User: How can a minibinder grip a site where greasy side chains lie among acids, bases and a loop with exposed backbone? The target is the CRISPR system Cms protein Csm2 from Campylobacterales.

Target sequence: MNGYNRNGGGNYNAGNKPQADFLPPIVLDYKKNPNLFDETAKIVADLVSARTKATQIRAFYDYIIELEQKSNSEDFSEVLPFVKMLNSKAAYSKSRKCSSDEFVEMINKCVAQVKTKDDLRVFKLFFEAVIGFAKK

Starting binder: SQEERRRLARELQRQASRVPYGSPRYDALIDALRRLFDLIRSPDDISPEEAEAILAQVRRALAAQ

Predicted structure:
């Protein structure tokens, strides 16, 4: 009855490790989560900054600012693919030991929620709050 | 078990979100959480004695409220 089993039996990810959610839930909608830029950002900053170099965090933020600025002058369809590329950039940064599982999780969770220009603006603001608390 | 460790991690996160940022209790919860993540991430790199010390720290941090 292998047809009922979606895992394929042979799709073993040798790099697969126990997936713990290292971060609290991140909902990039401040109307649904009024604590997004405060309590959520504080905890995320403390967890991410423990094993992610400050220069890496700032480099990603600077690029997110650039993408958000482009969204003001270009169709969002031209910007969104580069927002999604943040996932591969974060994975690469981790493979070089410049970032962490926590940082990759933050990027993945946030990018998955970016569908519109407004979402990208909220993502930028959240990232800014994370940087602000990480400077302790 | 790893499942129990993940449950403890979620509870530590939950409690940390409800205490004043930077308070001694906040710091204790975050410190316990970071150590628990090391145990979840790389259990083979942590001695059984250190694993028990981490779990004791976690339980103490959770019980302090």

Model: It has to cover the target's nonpolar F22, I43 and L47 while finding partners for the polar groups around them. Every structure and outcome here is computed, and nothing comes from measurement. Each mutant builds on the best design so far and is compared with it, and only improvements carry forward.

User: What happens with R34T and R41N, in the binder's second helix?

Model: R34 touches target A50 and hydrogen-bonds to the D46 backbone, while R41 forms salt bridges with target D101 and E102, near the like-charged R51. The pair is predicted to impair binding. No reliable pose emerges; lost salt bridges may contribute, but neither swap is isolated.

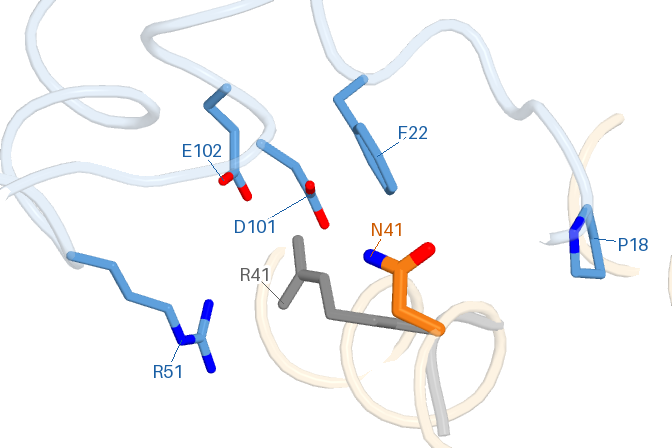
R41N overlaid on the earlier pose, with the old side chain gray, the new one orange and target R51, D101 and E102 blue. Each close-up shows one of several predicted models, with close polar atoms joined by dashes; the text counts only contacts that most of the models share.

User: And S17A with F37L?

Model: S17, in the first helix, grazes target E39 and I43; F37, in the second, rests against target F22 and L47. Predicted binding is improved, so both swaps stay. A17 also brushes target K42, while L37 retains only F22. These contacts don't explain the gain, though alanine generally favors helices.

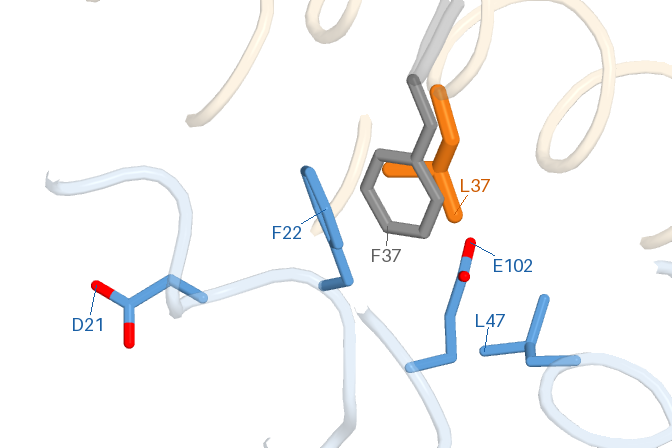
F37L with target F22 and L47.

User: What about Q13N with L37R?

Model: Q13, in the first helix, hydrogen-bonds to the target's F22 backbone and lies against L23 and P24; L37 touches target F22. This mutant is predicted to impair binding. Its placement is uncertain, and either a shorter amide or a charge beside an aromatic patch could be responsible.

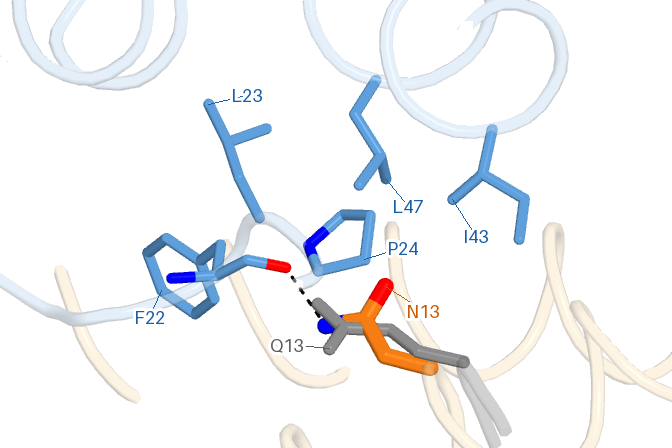
Q13N with target F22, L23 and P24.

User: Q13K alone?

Model: This replaces the same glutamine on the target loop, and predicted binding is essentially unchanged. K13 keeps target L23 and P24 and bonds to the D21 backbone instead, suggesting that another long hydrogen-bond donor can serve. Q13 stays.

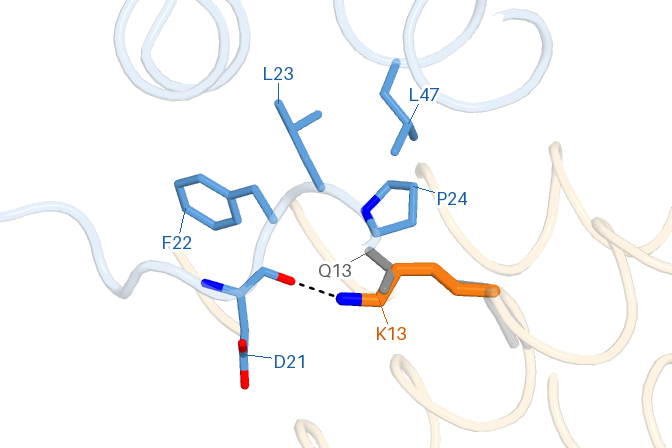
Q13K with target D21, L23 and P24.

User: And Q13L?

Model: With leucine replacing the glutamine bonded to target F22, predicted binding is sharply reduced. There is no dependable pose, but leucine's side chain cannot donate a hydrogen bond, which probably separates it from lysine.

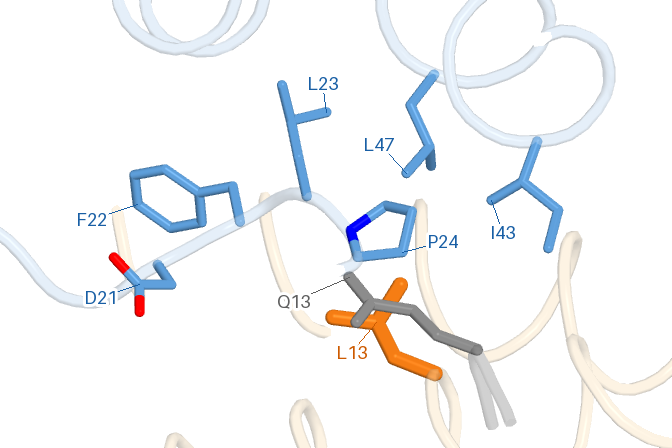
Q13L with target F22, L23 and P24.

User: What does R6N do?

Model: In the best design so far, this first-helix arginine hydrogen-bonds to target Q19 and the P18 backbone. The swap is predicted to impair binding. New contacts are unclear, though asparagine may be too short to reach the loop.

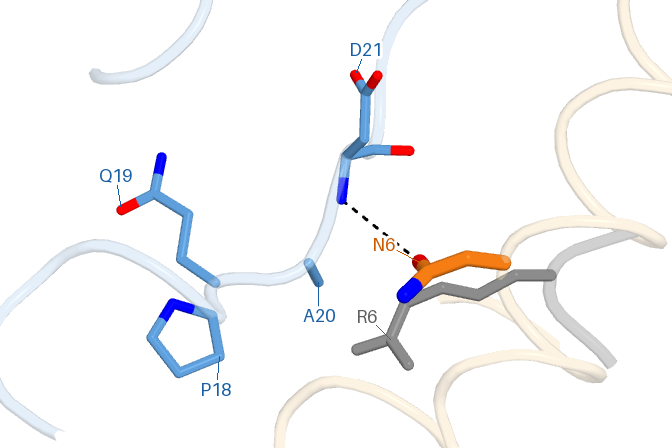
R6N with target P18, Q19 and A20.

User: How about R6S?

Model: The same bonds to target P18 and Q19 are at stake. Predicted binding is again reduced, with no settled arrangement. Polarity alone seems insufficient without arginine's reach or charge.

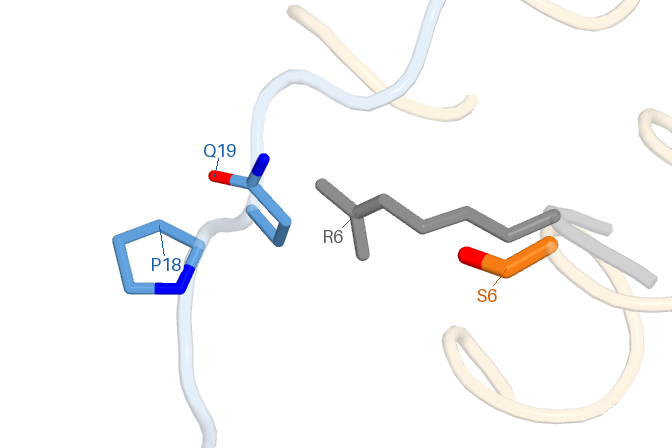
R6S with target P18 and Q19.

User: What about R34W?

Model: R34 lies against target A50. Tryptophan here is predicted to impair binding severely. The binder cannot be placed with confidence, perhaps because a broad, rigid ring fits poorly against the target helix.

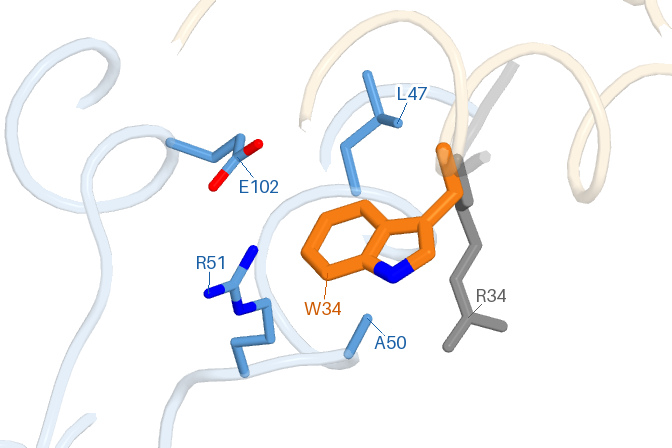
R34W with target L47, A50 and R51.

User: And Y26I?

Model: Y26, in the second helix, leans on target K42 and D46 and hydrogen-bonds to the latter. Predicted binding is greatly reduced. No trustworthy contacts emerge, but isoleucine lacks both the ring and the hydroxyl, and either loss could matter.

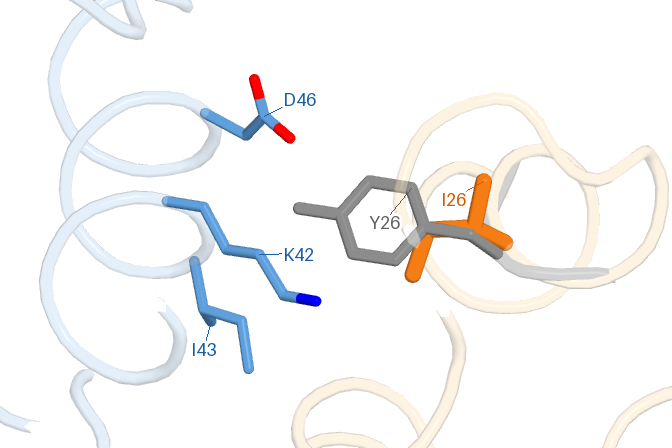
Y26I overlaid on the earlier pose, with target K42, I43 and D46.

User: What happens with A17L and R34F together?

Model: A17 skims target E39, K42 and I43, and R34 touches target A50. Together the swaps are predicted to impair binding. The pose is unresolved; crowding is plausible at either position, so neither takes the blame alone.

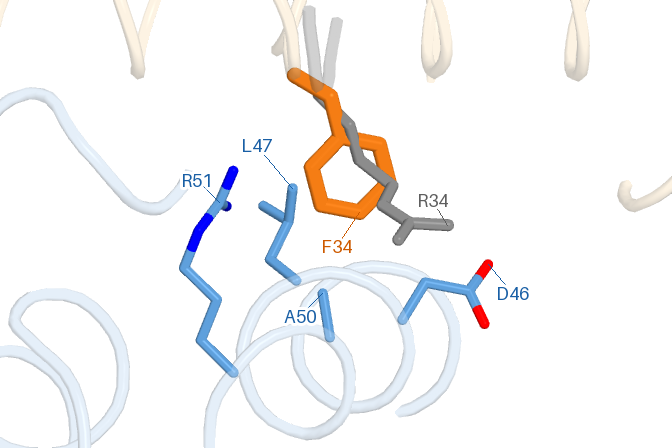
R34F with target D46, L47 and A50.

User: Y21L, in the binder's loop?

Model: Y21 touches target K42 and F133 and hydrogen-bonds to the F133 backbone. This swap is predicted to improve binding, and it carries forward. L21 leaves F133 and settles against target D38, E39 and K42. Charged side chains have nonpolar stems, which leucine may fit more snugly.

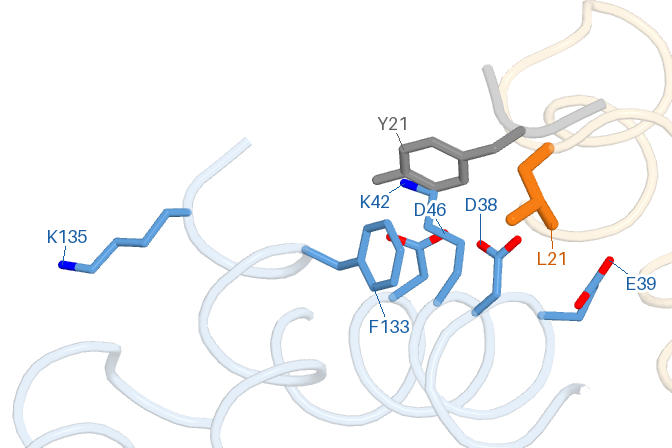
Y21L with target D38, E39, K42 and F133.

User: What does I30N do?

Model: I30, in the second helix, makes only glancing contact with target I43 and D46. Predicted binding is strongly reduced, and no clear pose remains. Such light contact hardly explains this, but burying an unpartnered amide could be costly, and asparagine may weaken the helix.

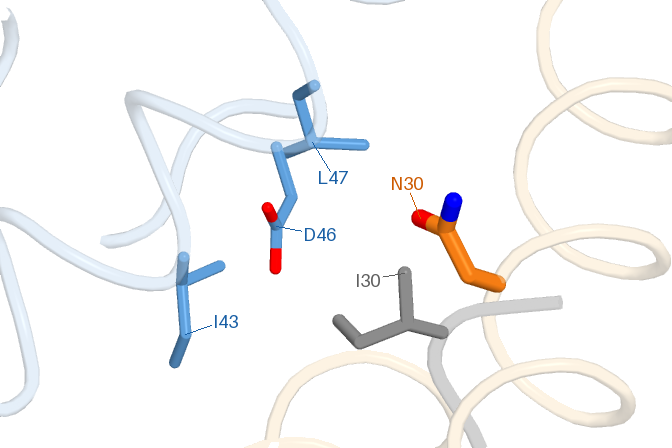
I30N with target I43, D46 and L47.

User: And S42E?

Model: S42 sits in a binder loop with no consistent target partner. Predicted binding is about the same, so serine stays. Glutamate finds no lasting contact either, presumably leaving its charge in water.

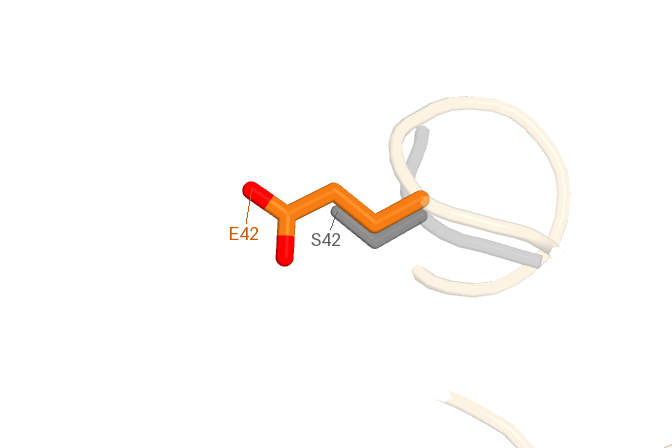
S42E, with no target residue close enough to draw.

User: What about D38W in the binder's second helix?

Model: Binder D38 forms a salt bridge with target R51. Replacing it is predicted to impair binding greatly. The mutant has no convincing placement, and lost charge pairing, added bulk or both could be the cause.

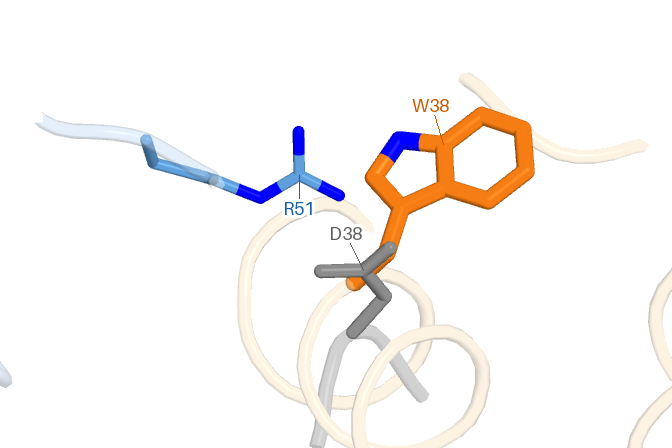
Binder D38W with target R51.

User: How does R34I fare?

Model: R34 currently touches target A50 and hydrogen-bonds to the D46 backbone. Predicted binding is improved, and the swap is kept. I34 holds on to A50 without that bond; elsewhere, binder R6 gains a bond to the target's A20 backbone and binder I30 presses against target I43. A compact hydrophobic side chain may seat the helix better than the aromatic rings do.

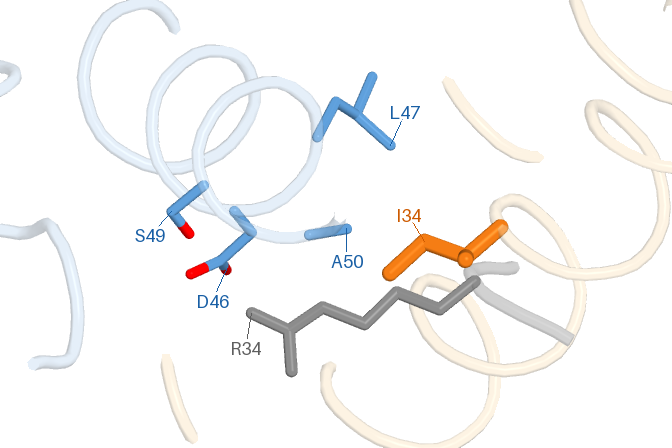
R34I with target D46, L47 and A50.

User: And R6M with Y26E?

Model: R6 bonds to the target's A20 backbone, while Y26 touches target K42 and I43 and bonds to D46. Predicted binding is heavily reduced, with no reliable pose. Methionine's side chain cannot donate a hydrogen bond, and glutamate may repel target D46, but their effects cannot be separated.

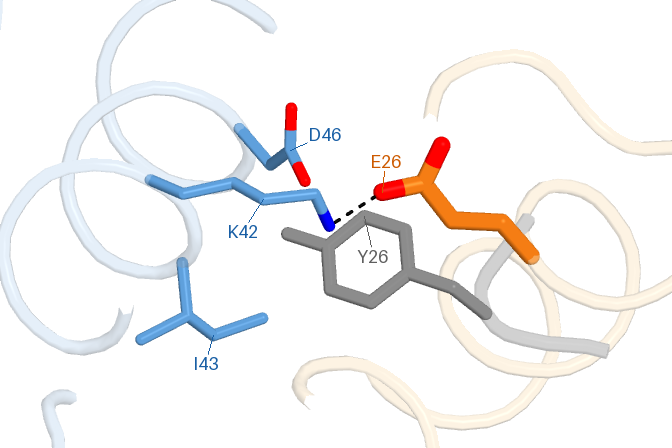
Y26E with target K42, I43 and D46.

User: Which design is best overall?

Model: The one carrying S17A, Y21L, R34I and F37L. Its predicted binding is greatly improved over the start, and its interface is modelled with confidence.

Final binder: SQEERRRLARELQRQAARVPLGSPRYDALIDALIRLLDLIRSPDDISPEEAEAILAQVRRALAAQ

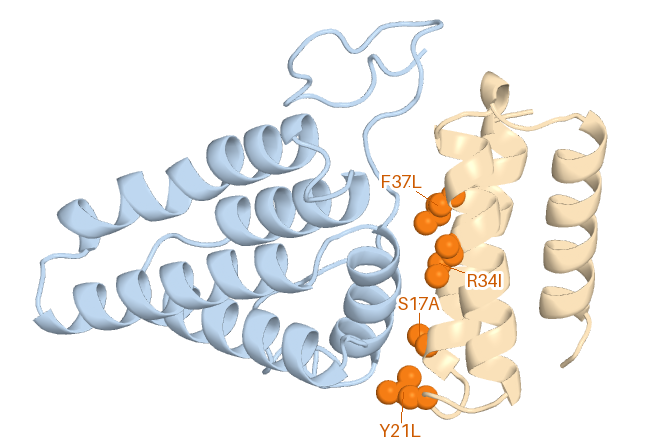
The final complex, with the target pale blue, the binder pale orange and side chains that differ from the start as orange spheres.

User: So what does this target want from a binder?

Model: The predictions favor a nonpolar center of moderate bulk: binder A16 and I30 on target I43, L33 on target L47, I34 on target A50 and L37 on target F22. In the binder's loop, they prefer L21 against target D38, E39 and K42.

Around that center, they favor long hydrogen-bond donors for the target loop, with arginine at binder position 6 and glutamine or lysine at 13. Binder Y26 pairs with target D46, binder D38 with target R51, and binder R41 with target D101 and E102. Support is thinner for binder L37 and R41, changed only alongside other residues, and for A16 and L33, never changed.

They argue against short side chains at binder position 6, leucine at 13, a polar amide at 30, large rings at 34, and giving up the tyrosine at 26 or the acid at 38.